The target is an acyl carrier protein from Mumia, or possibly one domain of it. The site considered here combines helical surface with neighbouring loops and includes both ends of the chain.

Target sequence: MQTPPPSVVDEIASIVDQIIPTRDDGALNPSSSFVDDLRMERPALGELALAIEERFGVRVPEEALAGTVGDVVALVERELASG

The binder is an antibody Fv, numbered sequentially along each chain, which starts without a reliably placed pose on the target.

Starting design: VH: EVQLQESGPSLVKPSQTLSLTCSVTGDSVTRLYRSWIRKFPGNKLEYMGYIDRDGDTYYHPSLKSRISITRDTSKNQYYLQLNSVTTEDTATYYCASMTGYVWGAGTTVTVSS VL: DIVLTQSPATLSVTPGDSVSLSCRASQSVDWKLHWYQQKSHESPRLLIKYASLSISGIPSRFSGSGSGTDFTLSINSVETEDFGMYFCQQEDNWPYTFGGGTKLEIK

Co-folded model of the target and the binder:
């Protein structure tokens, strides 16, 4: 049976889980702040940006990581759609 | 910016194969996921399937036996083939990015004798 | 397949009114629910992704809310350019499906 690939938000959530595996249960909310809610510090944000670039081919500027999961998802999806 | 344009016949006879082309400008076809979506008379939308960056395809189960989505990277084009059409396949056909940000203008296909 | 039921089927309003359009899923789709607008003779346009995520270039009067099975698209102070069809779409379970649409028309 053919299974579709995960969405961008699911893949980003998976990357976050790999970087901070002790975070609370539950689905990653698009409104979650990487810094304030997920408590990610600069080294972890750097890992996140690199993993996103490796998986999607999209460069994530540091200012986007100061925002929410939704901000980064929107950036990635727009880049994949517009090139 | 990315632009998508559908092309192909506007009239197809029952039992024939419907073949449509999606031409992509402003981006490489291998970078973007491409979907085929159709809108039936009466405003019902159906997500027919898509092809991902690796070239793998995902088809609506009801169409799996007669649909094919392919691409040609040298021409920046995606293709839809739908075999053995009936009048129930009459619809406006769209190509779109899988993320939903970019849609083609749509092409109306009528299946009639 | 996940069935998305949109209500009302038609919504007649005067420009300036604020409105809410409903989309109900037959099973939870978490927040993987998207909203599209389609005006006469145009292609669909993405308005809201992931239930509530704003899209660059879309007027701020459009907003989305909800999760699980019940979702709402809100249009604050409808403008004449907003009349047309509105569809929800789920991306939680394959095959991806659309709602039947709500027609927003001038009273």
């Amino acid at each position: 049976m053919q299974t579709p690939p995960p969405s961008v938000v699911d893949e980003i959530a998976s990357i976050v889980d790999q970087i901070i595996p002790t975070r609370d249960d539950g689905a990653l909310n698009p409104s979650s702040s990487f810094v304030d809610d997920l408590r990610m510090e600069r080294p972890a944000l750097g890992e996140l940006a690199l993993a996103i670039e490796e998986r999607f081919g999209v460069r994530v500027p540091e200012e986007a990581l100061a925002g929410t999961v939704g901000d980064v998802v929107a950036l990635v999806e727009r880049e994949l759609a517009s090139g | 910016e990315v632009q998508l344009q559908e092309s192909g016949p506007s009239l197809v006879k029952p039992s024939q194969t419907l073949s449509l082309t999606c031409s992509v400008t402003g981006d490489s076809v291998t970078r973007l996921y491409r979907s085929w979506i159709r809108k039936f008379p009466g405003n019902k939308l159906e997500y027919m399937g898509y092809i991902d960056r690796d070239g793998d395809t995902y088809y609506h189960p009801s169409l799996k036996s007669r649909i094919s989505i392919t691409r040609d990277t040298s021409k920046n084009q995606y293709y839809l083939q739908l075999n053995s059409v009936t009048t129930e396949d009459t619809a406006t056909y769209y190509c779109a990015s899988m993320t939903g940000y970019v849609w083609g203008a749509g092409t109306t296909v009528t299946v009639s004798s | 397949d996940i069935v998305l039921t949109q209500s009302p089927a038609t919504l007649s309003v005067t420009p300036g009114d604020s409105v809410s359009l409903s989309c109900r899923a037959s099973q939870s789709v978490d927040w993987k629910l998207h909203w599209y607008q389609q005006k006469s003779h145009e292609s669909p346009r993405l308005l809201i992704k992931y239930a509530s995520l704003s899209i660059s270039g879309i007027p701020s009067r459009f907003s989305g809310s909800g999760s699980g099975t019940d979702f709402t698209l809100s249009i604050n102070s409808v403008e004449t350019e907003d009349f047309g069809m509105y569809f929800c779409q789920q991306e939680d379970n394959w095959p991806y499906t659309f709602g039947g649409g709500t027609k927003l028309e001038i009273k």

All structures and effects on binding are computational judgments drawn from predicted complexes, not measurements. Each candidate is built on the best design so far, the baseline, and compared with it.

The candidate with light-chain Y50D and Y96H is predicted to be a weaker binder than the baseline. The mutations put an acid in CDR-L2 and a smaller, more polar ring in CDR-L3. Neither design has a dependable pose, so no contact explains the decline.

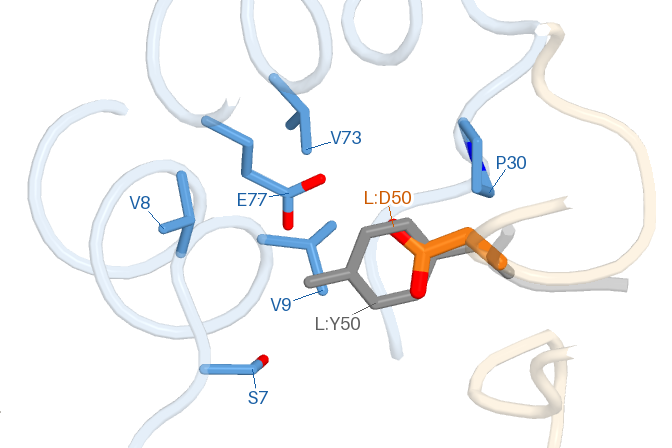
Light-chain Y50D, with the old side chain gray, the new one orange, and target residues including Val9, Pro30 and Glu77 blue. Dashes in these pictures mark polar contacts in a single prediction; the discussion ignores those that don't recur across predictions.

Modelling suggests that heavy-chain T99N loosens binding. A branched hydroxyl side chain in CDR-H3 becomes an amide, but the pose remains uncertain and the cause unknown.

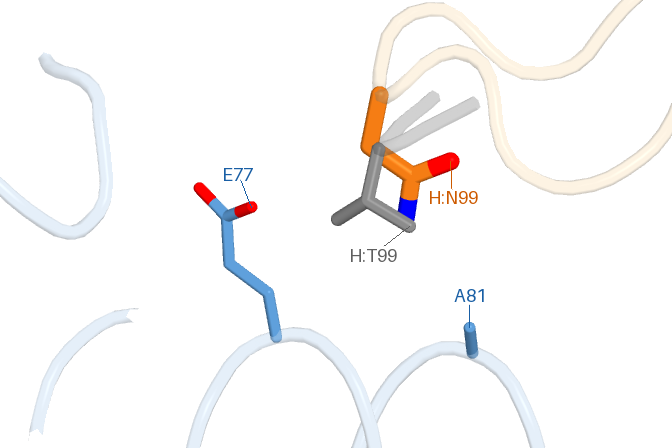
Heavy-chain T99N beside target Glu77 and Ala81.

Heavy-chain L32A, R34W and Y101D together are expected to weaken binding, though with some doubt. They shrink one CDR-H1 side chain, make another aromatic and add an acid to CDR-H3, without settling the pose.

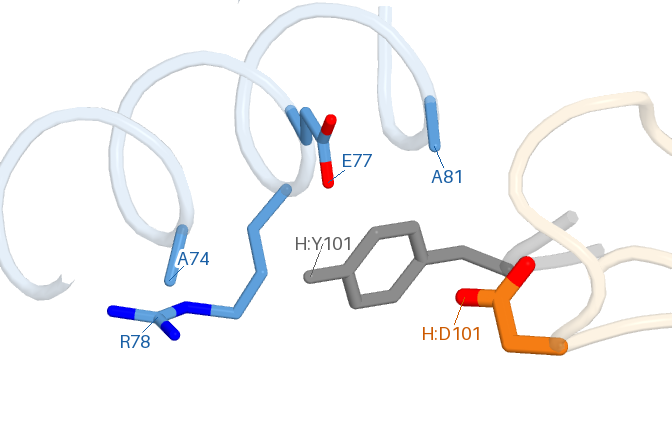
Heavy-chain Y101D with target Ala74, Glu77, Arg78 and Ala81.

The light-chain K49L candidate is a weaker predicted binder than the baseline. This framework position next to CDR-L2 loses its positive charge, although no reliable contacts are available to interpret the loss.

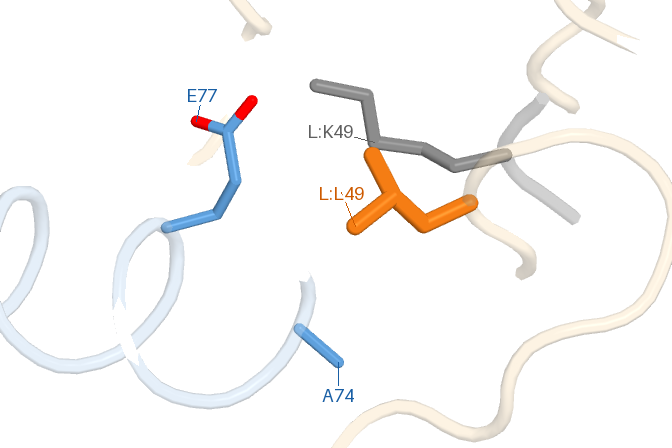
Light-chain K49L near target Ala74 and Glu77.

The model suggests that heavy-chain Y58M and V102I, combined with light-chain Y50F, loosen binding. All three increase hydrophobicity, in CDR-H2, CDR-H3 and CDR-L2 respectively, yet the antibody still has no defined placement.

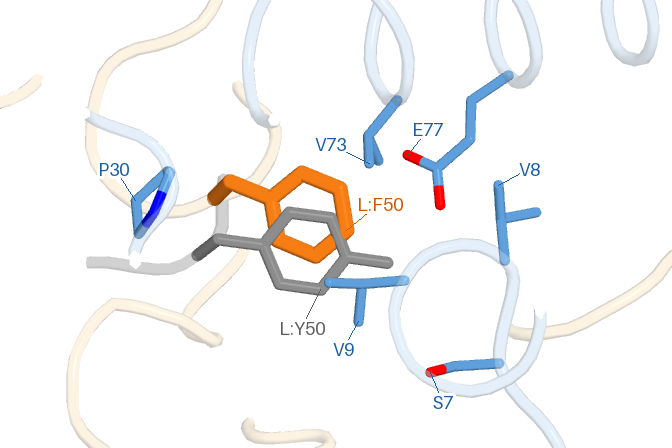
Light-chain Y50F with target residues including Val9, Pro30, Val73 and Glu77.

Heavy-chain L32A, R53Y and Y101D are expected to leave binding about unchanged. Here the earlier alanine and aspartate accompany the loss of a positive charge in CDR-H2. A tie between two uncertain poses says little about any of these positions, and the starting design remains the baseline.

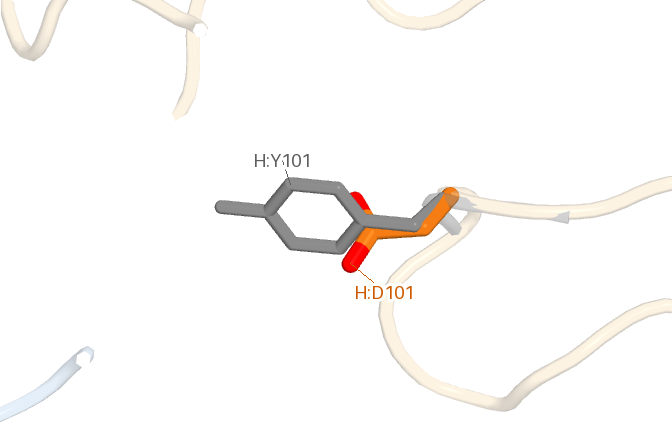
Heavy-chain Y101D, with the old binder laid onto the new pose and no target residue near enough to draw.

The heavy-chain G26S candidate is predicted to bind more strongly and becomes the baseline. A pose now emerges in which the new serine only grazes target Ser82. So marginal a contact hardly explains the gain. Serine allows less backbone freedom than glycine and may help to shape CDR-H1.

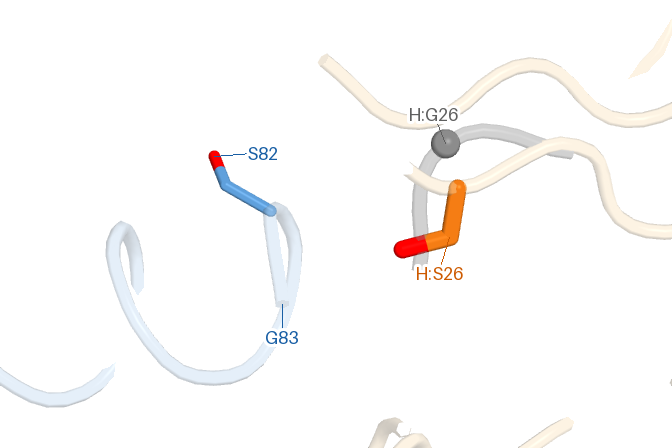
Heavy-chain G26S beside target Ser82 and Gly83.

The modelled complex suggests that light-chain W94L tightens binding, and the mutation is kept. Both tryptophan and leucine at this CDR-L3 position rest against target Pro4, but their surroundings differ. Heavy-chain Tyr50 moves from Pro4 to Pro5, where heavy-chain Tyr33 joins it, while heavy-chain Tyr58 releases Thr3 and Pro4. Heavy-chain Val2 also gains contact with target Ala81. The smaller side chain may let the proline-rich N-terminus seat better between the antibody chains.

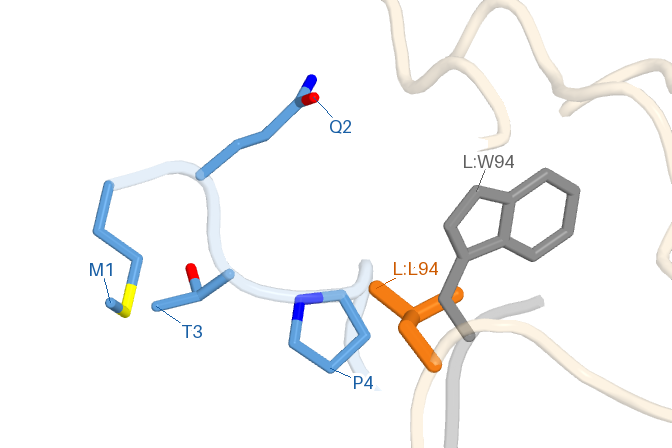
Light-chain W94L against the target segment from Met1 to Pro4.

Heavy-chain Y101Q is expected to weaken binding greatly. The CDR-H3 tyrosine lies against target Glu77, Arg78 and Ala81, and with glutamine the reliable pose disappears. Even charged residues offer nonpolar carbon along their side chains, and a flexible amide probably covers that surface poorly.

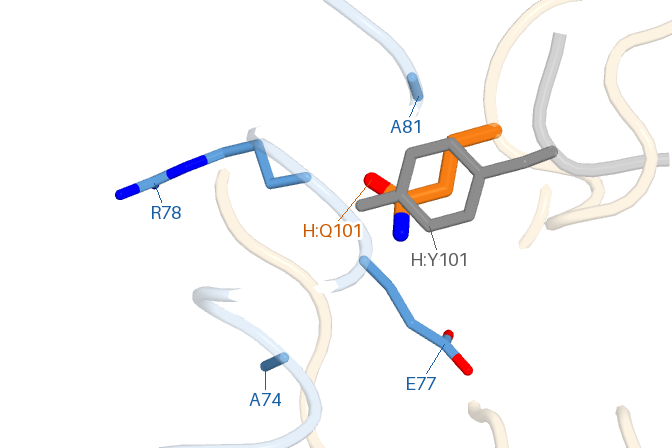
Heavy-chain Y101Q with target Ala74, Glu77, Arg78 and Ala81.

The candidate with light-chain D30S and K32R is a stronger predicted binder, and both CDR-L1 mutations enter the baseline. Position 30 has no persistent target contact in either form, and arginine keeps the salt bridge that lysine makes with target Asp10. The gain comes although light-chain Tyr50 loses its packing with target Val73 and its hydrogen bond to Glu77. Arginine may pair better with the carboxylate, or removing the antibody's aspartate may ease repulsion, but the two effects cannot be separated.

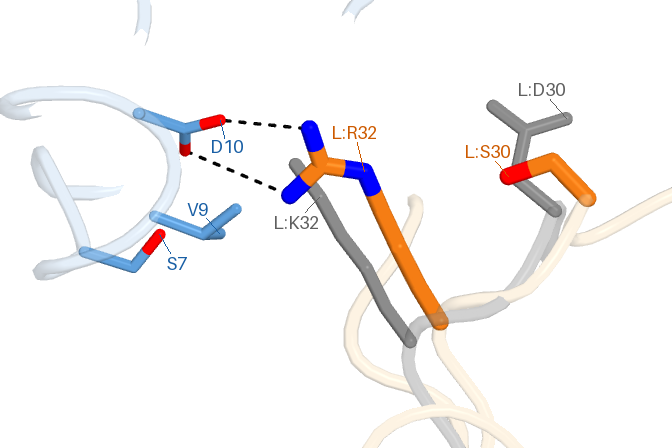
Light-chain K32R and D30S near target Ser7, Val9 and Asp10.

Modelling indicates that the light-chain reversion L94W loosens binding. Contact with target Pro4 again survives, while heavy-chain Tyr58 replaces heavy-chain Tyr33 against Pro5. This second isolated comparison supports leucine, perhaps because the bulky indole alters how neighbouring residues fit.

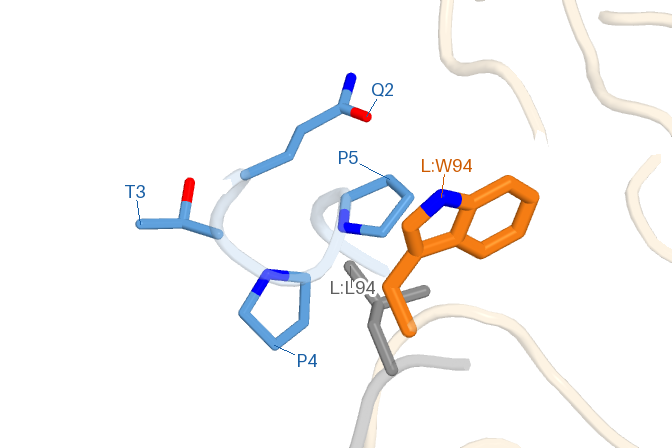
Light-chain L94W with target Gln2, Thr3, Pro4 and Pro5.

Heavy-chain Y50L, Y59L and Y101L together are expected to strengthen binding, and all three are carried forward. In CDR-H2, Leu50 retains contact with target Pro5, and position 59 still only brushes Gln2. Leu101 covers target Glu77 and Ala81 but gives up Arg78. Elsewhere in the heavy chain, Tyr58 reaches Pro5, Thr99 meets Glu77, and Val2 exchanges packing against Ser82 for a hydrogen bond between its backbone and that of Ala81. Compact nonpolar side chains may allow a closer approach, though no single leucine can be credited. Position 101 apparently does not need a ring.

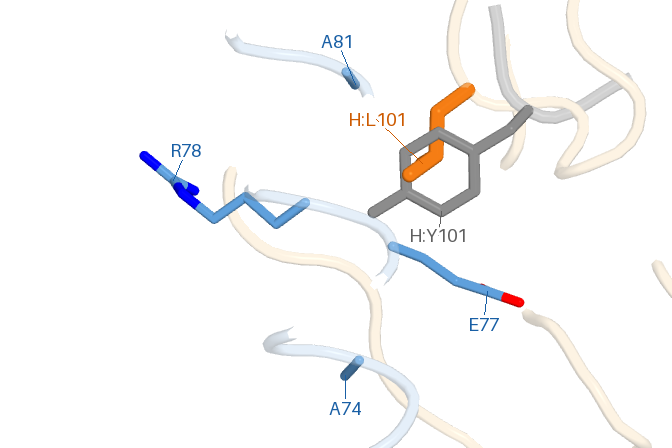
Heavy-chain Y101L with target Ala74, Glu77, Arg78 and Ala81.

The heavy-chain Y58M and V102R candidate is predicted to be a much weaker binder than the baseline. Methionine keeps contact with target Gln2 but trades Pro5 for Thr3. Arginine preserves valine's packing against target Ala81 and adds a hydrogen bond to its backbone, while light-chain Leu53 gains target Ala74. These additions may fail to repay the loss of a ring against proline or the cost of partly burying a charge.

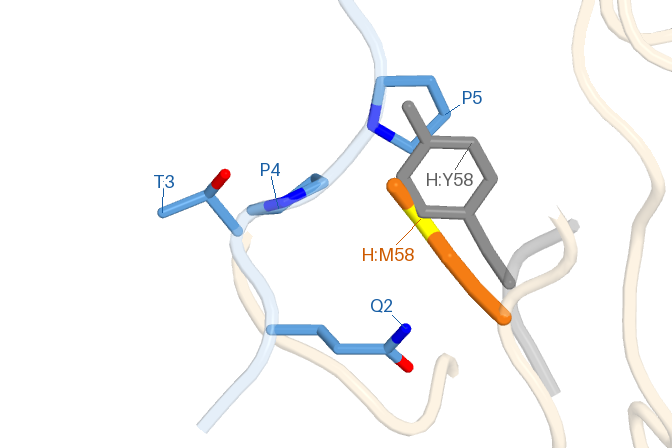
Heavy-chain Y58M beside the target segment from Gln2 to Pro5.

The modelled complex suggests that heavy-chain R53Y and L101D, with light-chain L94W, loosen binding sharply. Tyr53 forfeits the salt bridge to target Glu11. Asp101 has no lasting contact where leucine covered Glu77 and Ala81, plausibly because the two acids repel. Trp94 retains target Pro4 but loses Gln2. Heavy-chain Tyr58 picks up Thr3 and Pro4, but heavy-chain Leu50 leaves Pro5, and Ala81 loses both its hydrogen bond to heavy-chain Val2 and its packing with Val102. Any of the three mutations could contribute.

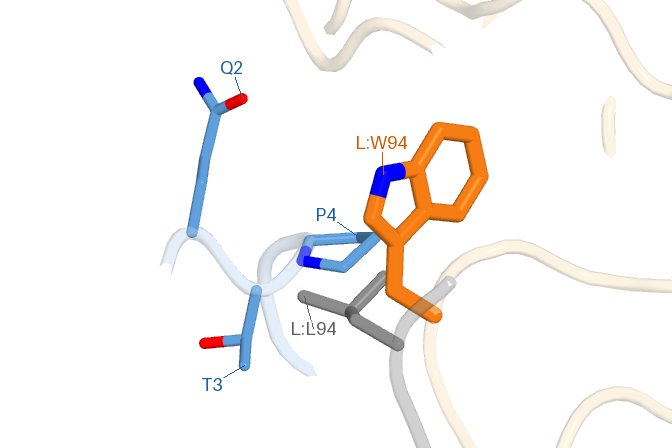
Light-chain L94W with target Gln2, Thr3 and Pro4.

Light-chain L94F and Y96H are expected to weaken binding. Leucine and tyrosine both lie against target Pro4, whereas phenylalanine keeps only Gln2 and histidine scarcely reaches the proline. Light-chain Asn93 gains target Met1, but heavy-chain Thr57 loses its backbone hydrogen bond to Gln2. Uncovering Pro4 is a plausible cause.

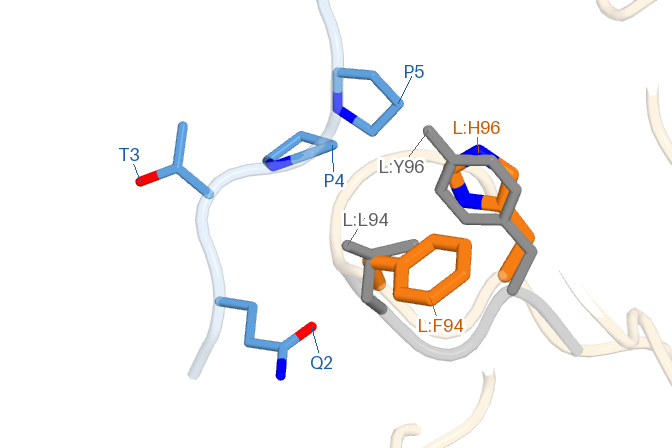
Light-chain L94F and Y96H around target Gln2, Thr3, Pro4 and Pro5.

The candidate with heavy-chain Y33F and R53I and light-chain L94F is a far weaker predicted binder. Position 33 in CDR-H1 changes little, keeping a faint contact with target Pro6 and losing one with Glu11. Isoleucine cannot form the salt bridge to Glu11 and merely skims target Arg55, while Phe94 makes only marginal contact with Gln2 and Pro4. The lost charge pair and looser packing may both matter.

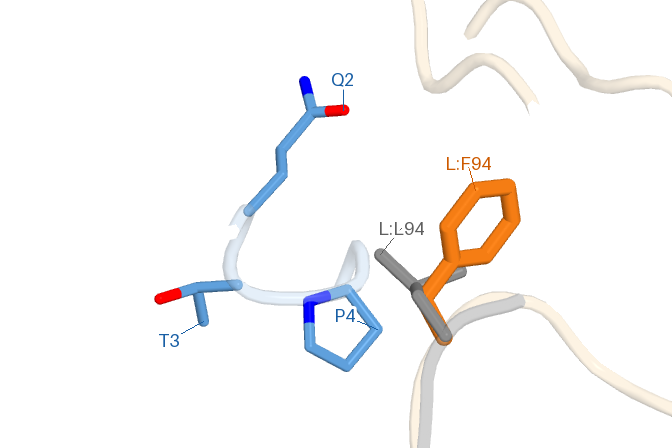
Light-chain L94F near target Gln2, Thr3 and Pro4.

The best design overall carries heavy-chain G26S, Y50L, Y59L and Y101L with light-chain D30S, K32R and W94L. It has a confidently modelled interface and is predicted to bind far better than the starting design.

Final design: VH: EVQLQESGPSLVKPSQTLSLTCSVTSDSVTRLYRSWIRKFPGNKLEYMGLIDRDGDTYLHPSLKSRISITRDTSKNQYYLQLNSVTTEDTATYYCASMTGLVWGAGTTVTVSS VL: DIVLTQSPATLSVTPGDSVSLSCRASQSVSWRLHWYQQKSHESPRLLIKYASLSISGIPSRFSGSGSGTDFTLSINSVETEDFGMYFCQQEDNLPYTFGGGTKLEIK

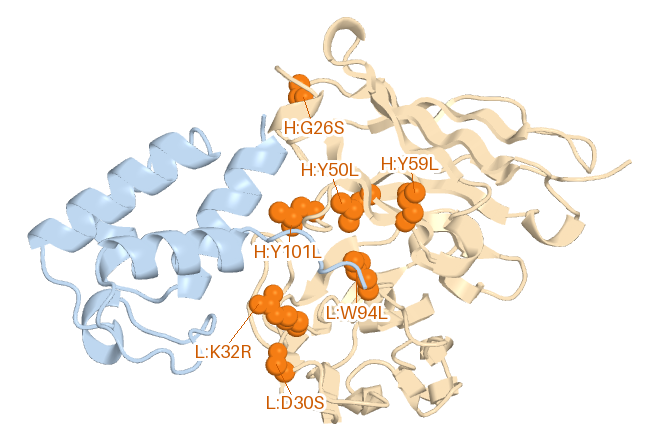
The final complex, with the target pale blue, the binder pale orange and the mutated side chains as orange spheres.

The predictions favor nonpolar packing at both ends of the target. At the N-terminus, light-chain Leu94 and Tyr96 cover Pro4, while heavy-chain Leu50 and Tyr58 cover Pro5. Toward the C-terminus, heavy-chain Leu32 meets Leu80, and heavy-chain Val2, Leu101 and Val102 gather around Ala81. Light-chain Trp31 and Tyr50 add aromatic contact with target Val9 and Pro30, and serine is preferred to glycine at heavy-chain 26.

They also favor positive side chains opposite the target's acids: light-chain Arg32 with Asp10, heavy-chain Arg53 with Glu11 and light-chain Lys49 with Glu77. Removing Lys49 alone lowers predicted binding, while the evidence for Arg53 comes only from combined mutations. The clearest choices to avoid are tryptophan at light-chain 94 and glutamine at heavy-chain 101. Phenylalanine at the former, aspartate at the latter, histidine at light-chain 96, and methionine at heavy-chain 58 or arginine at heavy-chain 102 also look unfavorable, though none is tested alone.